Changing a minibinder one round at a time against a ketoacyl synthase domain

The target is the beta-ketoacyl synthase N-terminal domain-containing protein from Pasteurellaceae.

Target sequence: MEVIAEFQVTEQLDDKTLRQRLKELGVDARRLSRFTQLALLGALNLREFVNGESAVYLGSNFNSPSKFYKMFNNLLQEHLPSPLDFMANINNAAVFQIAQSLDLQGAGIFLALEKHEMAKLFDLAELDLAPNQTALIGWVFEHPQQHQQDESCWWVVRGL

Starting binder sequence, the first parent: MSYYFLNVMIRAKDNPDGRLFFSVFFDPDDGEPAYAVFFPNDPDPDELFPLLRAAEDLADKALEVLR

Here is the predicted structure of the unmutated complex.
Amino acid sequence: MEVIAEFQVTEQLDDKTLRQRLKELGVDARRLSRFTQLALLGALNLREFVNGESAVYLGSNFNSPSKFYKMFNNLLQEHLPSPLDFMANINNAAVFQIAQSLDLQGAGIFLALEKHEMAKLFDLAELDLAPNQTALIGWVFEHPQQHQQDESCWWVVRGL
Amino acid sequence: MSYYFLNVMIRAKDNPDGRLFFSVFFDPDDGEPAYAVFFPNDPDPDELFPLLRAAEDLADKALEVLR
């Protein structure tokens, strides 16, 4: 597996500026979470290196899936699943929005990882990618209070 | 105590609305995963099993790397 491009969001962006940057990239982000917006901003800067067969491997620190537990329990016990709650609670929403925005037909995955485990995204891509298949690998972190500590780091890799 | 959470999305090539989400919540120390599979639209029966197999294969690879 070979790394063919990389991009890191280095700018400190408030919500308004982030939405404007995405609008310039062709994305109406007004209904998207800040996490998804950070992911899109990084990934869309690498659009020239990917194609319709490309995959997406996204990781982030994820301390508690409490919304997932609520949604999962509601599905099993209430018999009335909320598709909107399910979509909002899966961290895969960023992966879906990237795939949609770049018209990617490859598989997408989100992994909850500690930052020091980020190499596991590359290990997964090495295991999963077909020869010559490209993929986006991303690490995204939305700091709860301080936007200057947000992270959106992206690579394009190609299977050998 | 630690745990893993992953989500897989597989898209049907001929149907942009045809997609599968496969979610795993997994505590490697306790051994029993919790699964959820969500189909936003009724899938074409001919597409269902390939989508499920693709999602399971990717989830298995992810669990292998996470162990």

Every structure, contact and change in binding described here is computed by a structure prediction model, and nothing has been measured.

Round 1 makes the mutation Val65→Gln in the binder's helix, where Val65 rests against the target's Asp123 and Leu124. The modelled interaction gets much weaker, and the parent sequence stays. The model cannot place the variant confidently, so there are no new contacts to read. Gln is both longer and more polar than Val, and either property may be the trouble beside Leu124.

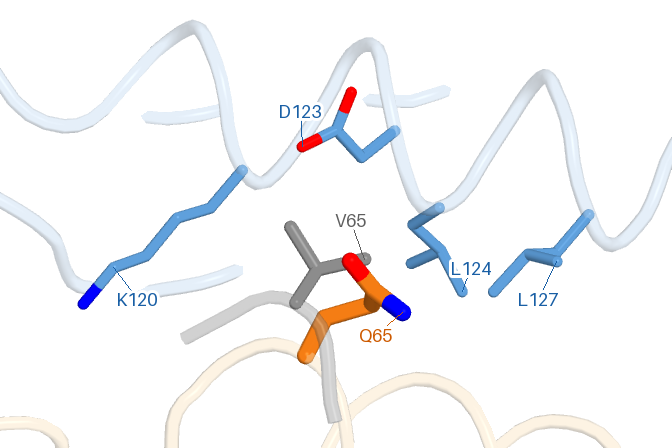
Val65→Gln in the binder's helix, near target residues Lys120, Asp123, Leu124 and Leu127; the old side chain is gray, the new one orange and the target blue. The close-ups each come from a single predicted structure, whose polar contacts are dashed; the discussion ignores those that don't recur across predictions.

Round 2 combines Lys13→Pro, in a loop, with Phe38→Glu, on the third strand. Lys13 forms a salt bridge with the target's Glu53, while Phe38 sits against Pro83, Phe86 and Met87. The modelled interaction weakens greatly, and the parent sequence is kept. Again no reliable placement emerges. A plausible reason is that one mutation removes a positive charge and the other puts a negative charge on a greasy patch, but the pair cannot be separated.

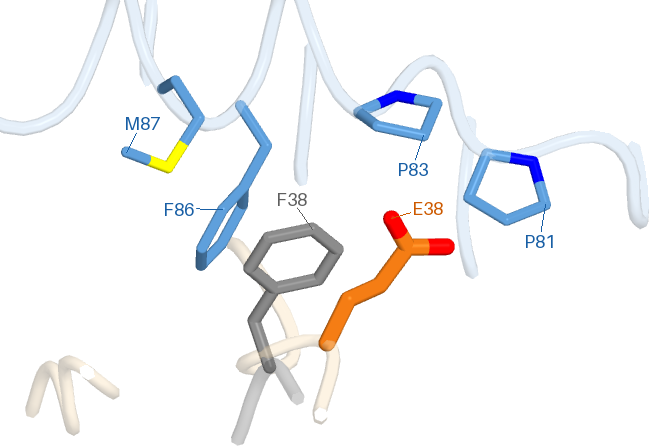
Phe38→Glu laid onto the earlier design's pose, beside target residues Pro81, Pro83, Phe86 and Met87.

Round 3 tries Phe5→Leu on the first strand. Phe5 lies against the target's Phe62, Phe68 and Phe110, and its backbone pairs with that of Ala112. The modelled interaction hardly changes, so the parent sequence remains. Leu5 retains the backbone pairing but touches only Phe68. Leu is still nonpolar, which may be why the smaller side chain is tolerated.

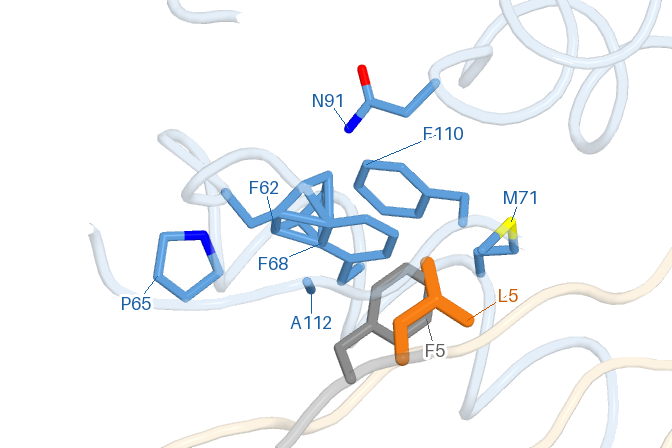
Phe5→Leu on the first strand, among target residues Phe62, Phe68, Phe110 and Ala112.

In round 4 the mutation is Ile10→Asp, further along the same strand, where Ile10 touches the target's Ala107. The modelled interaction gets weaker, and the parent sequence is unchanged. Asp10 holds no steady contact, and the binder shifts: Asn7 gains a hydrogen bond to the target's Asn92, but Phe21 leaves Met87 and Asn92. A charged group probably suits this nonpolar neighbor poorly.

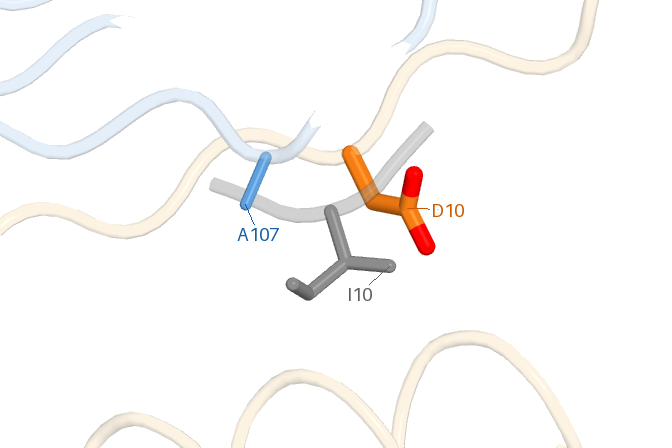
Ile10→Asp on the first strand, beside the target's Ala107.

Round 5 pairs Ala12→Gly, in a loop, with Ala36→Val, on the third strand. Ala12 only grazes the target's Gln105, and Ala36 rests on Phe72. The modelled interaction stays about the same, and the parent sequence carries on. Gly12 has no lasting contact, Val36 makes only a slight one with Phe72, and Tyr3 leaves Pro65. These were light contacts to begin with, which may explain the small effect.

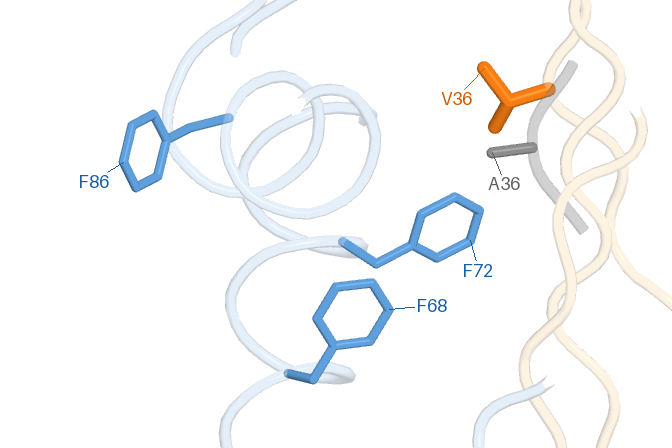
Ala36→Val on the third strand, near target residues Phe68, Phe72 and Phe86.

Round 6 changes Tyr3→Asn near the start of the binder, where Tyr3 covers the target's Pro65. There is little difference in the modelled interaction, and the parent sequence is retained. Asn3 keeps only a faint touch on Pro65. The aromatic ring apparently contributes little here.

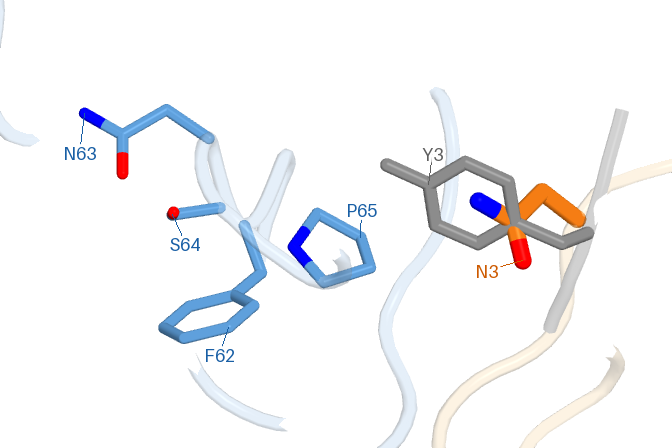
Tyr3→Asn near the start of the binder, beside target residues Phe62, Asn63, Ser64 and Pro65.

Round 7 returns to the helix with Val65→Met, again replacing the side chain that meets the target's Asp123 and Leu124. The modelled interaction becomes weaker, and the parent sequence stands. No confident placement results. Met is nonpolar, so polarity alone cannot account for both replacements tried here; the extra length that Met shares with Gln is a likelier common problem.

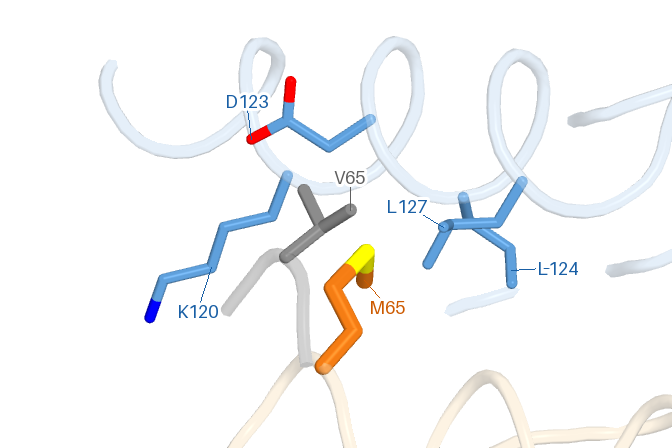
Val65→Met in the helix, near target residues Lys120, Asp123, Leu124 and Leu127.

Round 8 makes Lys13→Gly on its own, at the loop residue whose salt bridge reaches the target's Glu53. The modelled interaction gets weaker, leaving the parent sequence in place. Gly13 has no steady contact. Tyr3 and Tyr4 find new partners, including Tyr69, Leu113 and Glu117, but Phe21 loses Met87 and Phe38 loses Phe86. Losing the charge attraction is a reasonable explanation.

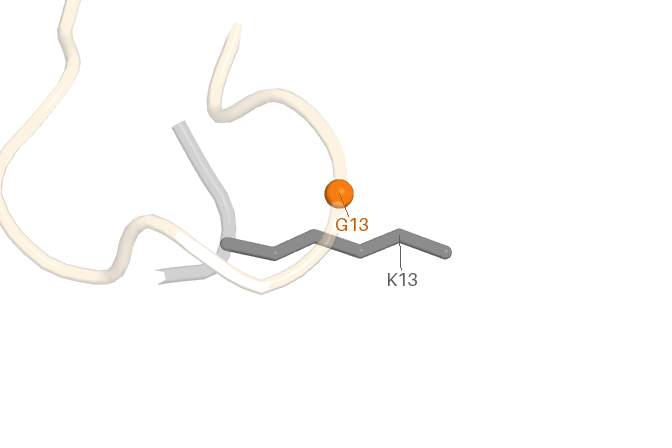
Lys13→Gly in the loop, with the old binder laid onto the new pose; no target residue is close enough to be drawn.

Round 9 brings two large aromatic residues together: Asn7→Trp on the first strand and Ala62→Tyr in the helix. Asn7 touches the target's Ile90 and Asn92 and pairs through its backbone with Phe110; Ala62 rests on Leu124. The modelled interaction weakens, and the parent sequence is not replaced. Trp7 keeps the pairing and reaches Val95, and Tyr62 gains a hydrogen bond to Asp128. Yet Phe21 loses Met87 and Asn92, and Leu58 loses Ile109. The added bulk may disturb these neighbors, though neither mutation can be blamed alone.

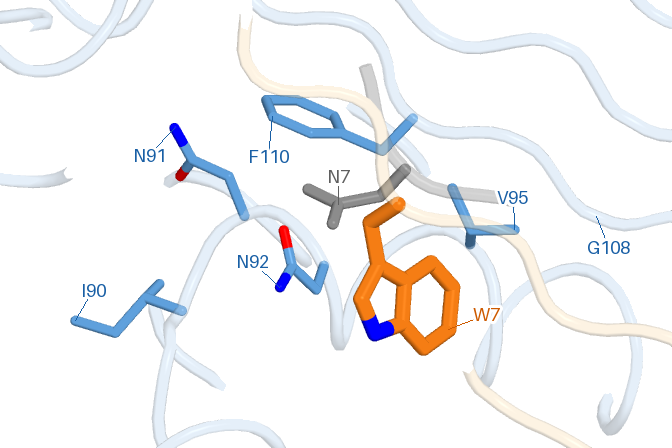
Asn7→Trp on the first strand, among target residues Ile90, Asn92, Val95 and Phe110.

Round 10 tests Arg11→His near the end of the first strand. The side chain of Arg11 hydrogen-bonds to the backbone of the target's Leu104. Here the modelled interaction gets stronger, and the variant with His11 becomes the parent sequence. His11 gives up that hydrogen bond and lies against Gln105 instead. A shorter, less strongly charged side chain may fit better, although the contacts do not prove it.

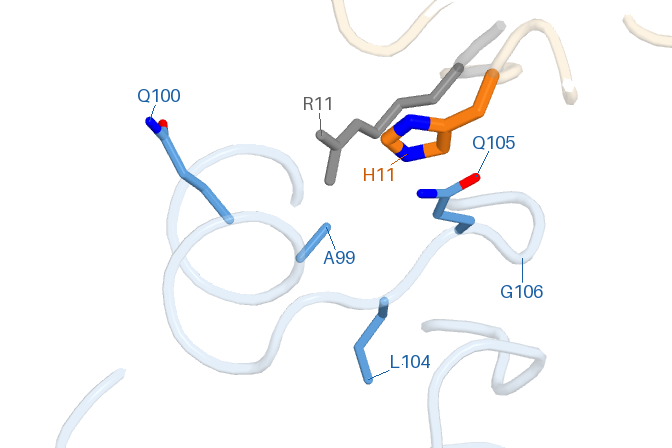
Arg11→His on the first strand, near target residues Leu104, Gln105 and Gly106.

Round 11 makes Phe25→Glu on the second strand, where Phe25 sits against the target's Phe68 and Tyr69. The modelled interaction is weaker, and the parent sequence with His11 continues. Glu25 barely reaches those two residues. Replacing an aromatic ring with a charged group probably costs nonpolar contact.

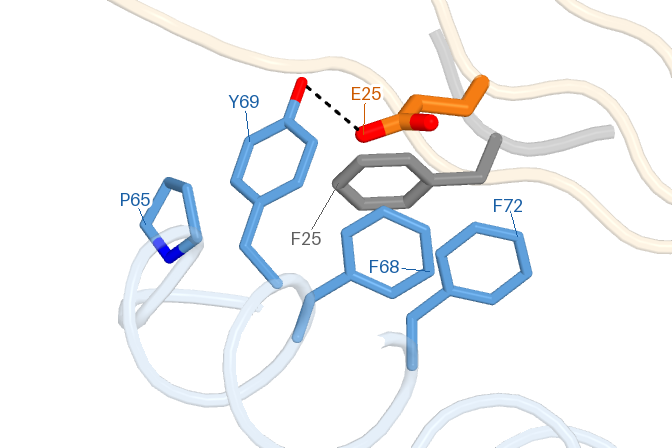
Phe25→Glu on the second strand, beside target residues Pro65, Phe68, Tyr69 and Phe72.

Round 12 introduces Met9→Trp in the middle of the first strand. Met9 touches the target's Phe96, and its backbone pairs with Gly108. The modelled interaction becomes much weaker, so the parent sequence holds. Trp9 preserves the pairing and meets Val95, Ala99 and Gly108, but no longer Phe96. More contacts do not help here; Trp may simply be too bulky for the site.

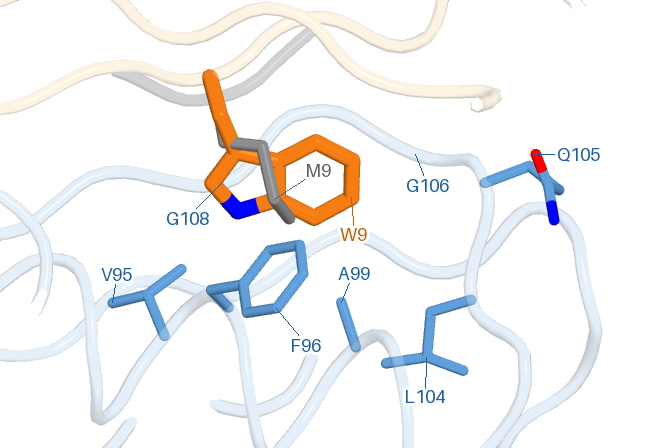
Met9→Trp on the first strand, among target residues Val95, Phe96, Ala99 and Gly108.

Round 13 revisits position 5 with Phe5→Tyr, where the ring meets Phe62, Phe68 and Phe110 and the backbone pairs with Ala112. The modelled interaction grows stronger, and Tyr5 joins His11 in the parent sequence. Tyr5 keeps all of these contacts. Elsewhere, His11 gains a hydrogen bond to the backbone of Gly106, and Phe25 now touches Phe62. Tyr keeps the aromatic ring and adds a polar hydroxyl, but the contacts do not show how that helps.

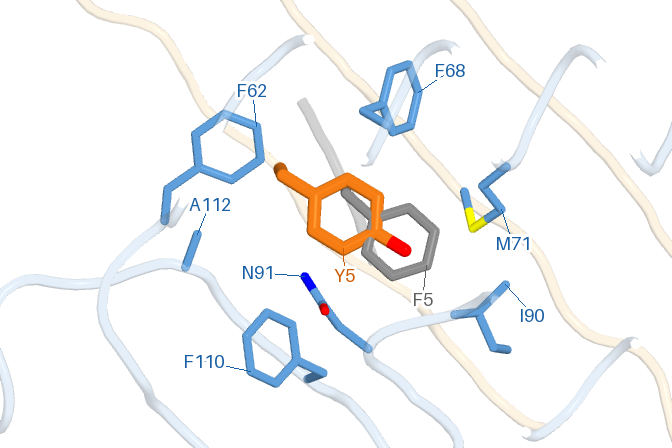
Phe5→Tyr on the first strand, among target residues Phe62, Phe68, Phe110 and Ala112.

Round 14 joins Asn7→Pro and Val8→Ile, neighbors on the first strand. In the current parent, Asn7 hydrogen-bonds to the target's Asn92 and pairs with Phe110, while Val8 sits on Ile109. The modelled interaction gets weaker, and the parent sequence does not change. Pro7 keeps the pairing but loses Asn92, Ile8 still covers Ile109, and Tyr5 loses its pairing with Ala112. Pro has no polar side chain to replace that of Asn, a likely part of the cost, but the two mutations are not separated.

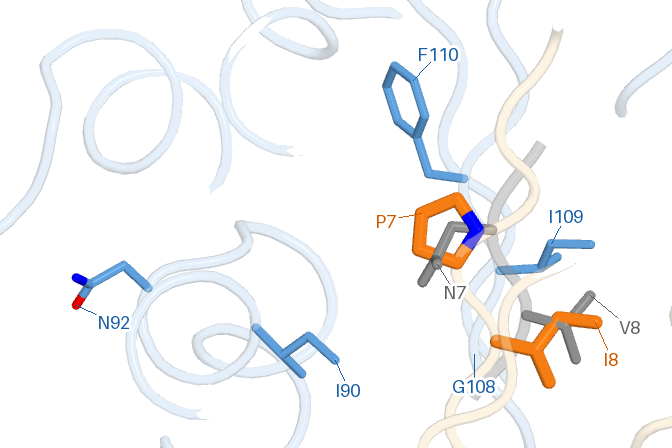
Asn7→Pro and Val8→Ile on the first strand, near target residues Asn92, Ile109 and Phe110.

Round 15 combines Asn7→Glu on the first strand with Phe25→Glu on the second. Asn7 bonds to Asn92 as before, and Phe25 now touches Phe62, Pro65, Phe68, Tyr69 and Phe72. The modelled interaction gets stronger, and both mutations enter the parent sequence. The side chain of Glu7 hydrogen-bonds to the backbone of Asn91 and Asn92, while Glu25 hydrogen-bonds to Ser66. These polar contacts may repay the lost nonpolar ones. Phe25→Glu alone was weaker in an earlier parent, so Glu7 may matter more, but no round isolates it.

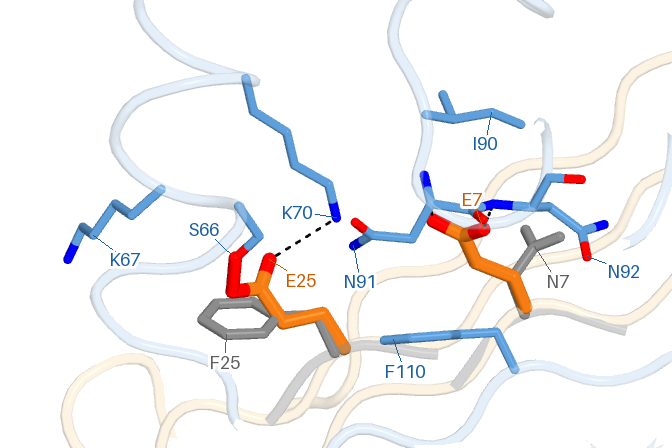
Asn7→Glu and Phe25→Glu, near target residues Ser66, Asn91, Asn92 and Phe110.

Round 16 tries Ala36→Val alone on the third strand, where Ala36 now has no steady contact with the target. The modelled interaction gets much weaker, and the parent sequence is kept. Val36 touches Phe86, and Glu7 gains contacts, but Arg19 loses its hydrogen bond to Gln100. The same mutation, alongside Ala12→Gly, made little difference in the starting sequence. The current pose may have less room for the larger side chain, but the contacts do not settle it.

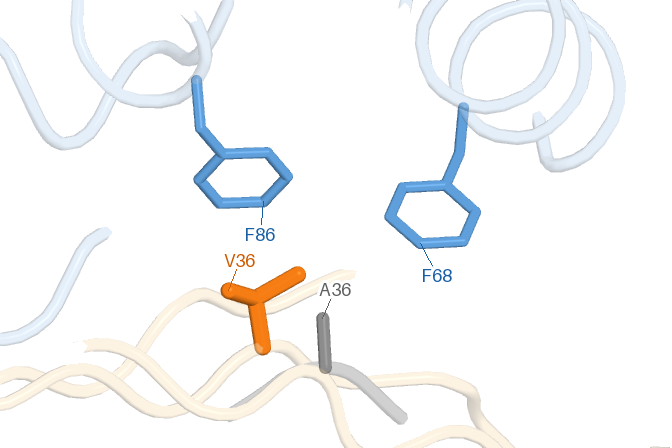
Ala36→Val on the third strand, with the old binder laid onto the new pose, near target residues Phe68 and Phe86.

Round 17 makes Glu7→Arg, reversing the charge of the residue that bonds to the backbone of Asn91 and Asn92. The modelled interaction weakens greatly, and the parent sequence keeps Glu7. Arg7 still pairs with Phe110 and touches Phe68, Ile90 and Asn92, but those side-chain hydrogen bonds are gone. Their loss, with the change of charge, is the likely cause.

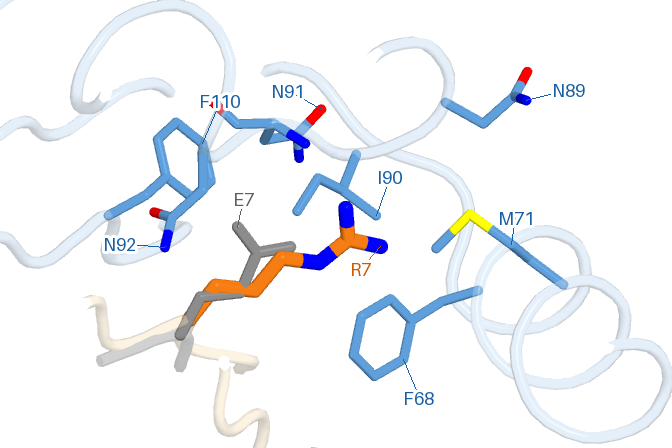
Glu7→Arg on the first strand, among target residues Phe68, Ile90, Asn91, Asn92 and Phe110.

Round 18 sets His11→Arg on the first strand beside Pro40→Phe in a loop. His11 hydrogen-bonds to Gln105 and rests on it; Pro40 has no steady contact. The modelled interaction gets weaker, and the parent sequence remains as it was. Arg11 forms a salt bridge with Asp103 and bonds to the backbone of Leu104, and Phe40 reaches Pro83 and Met87, but Leu6 leaves Leu111. The new contacts do not explain the loss, and the two mutations cannot be told apart.

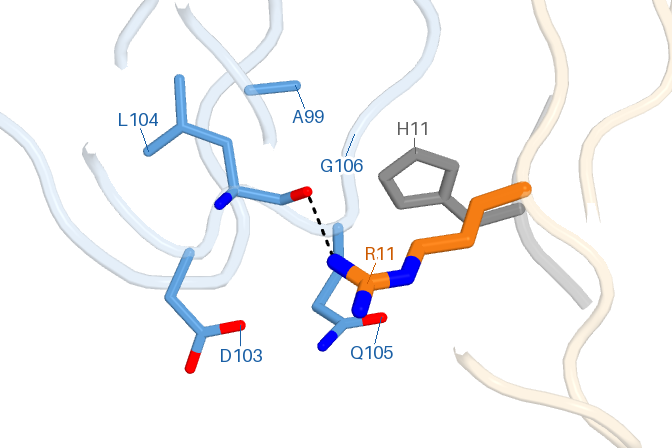
His11→Arg on the first strand, near target residues Asp103, Leu104, Gln105 and Gly106.

The best design overall is the parent sequence from round 15, carrying Phe5→Tyr, Asn7→Glu, Arg11→His and Phe25→Glu. Its modelled interaction is much stronger than that of the starting sequence.

Final binder sequence: MSYYYLEVMIHAKDNPDGRLFFSVEFDPDDGEPAYAVFFPNDPDPDELFPLLRAAEDLADKALEVLR

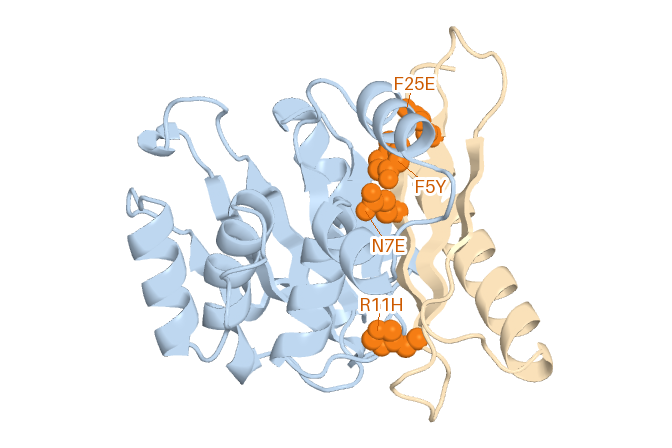
The whole final complex, with the target pale blue, the binder pale orange and the side chains that differ from the start shown as orange spheres.

What the predictions favor is a first binder strand that pairs with target residues 108 to 112 and carries a different side chain at each position. Position 5 suits a nonpolar or aromatic residue: Tyr does best, while Phe and Leu are about equal. Position 7 favors Glu, which can bond to the backbone of Asn91 and Asn92; Arg is much worse, and Trp and Pro did poorly in combinations. Position 9 prefers Met over bulky Trp, and position 10 should not carry Asp. At position 11, His beats Arg beside Gln105.

On the helix, compact Val65 suits the surface around Asp123 and Leu124, where longer Gln and Met both fail. Lys61, which forms a salt bridge with Asp128, and Leu58, which covers Ile109, also belong to the final interface, though neither was varied. On the third strand, Phe38 covers Pro83, Phe86 and Met87; Glu there was tried only with another mutation. Ala36 is best left small in the final design.

Some lessons depend on context. Glu25 was harmful alone but is part of the best design alongside Glu7. Lys13 mattered in the starting sequence, but its salt bridge is not among the final contacts. Position 3 appears tolerant. Above all, the predictions warn against judging a mutation by the number of contacts it adds: several large side chains gained contacts while the modelled interaction weakened.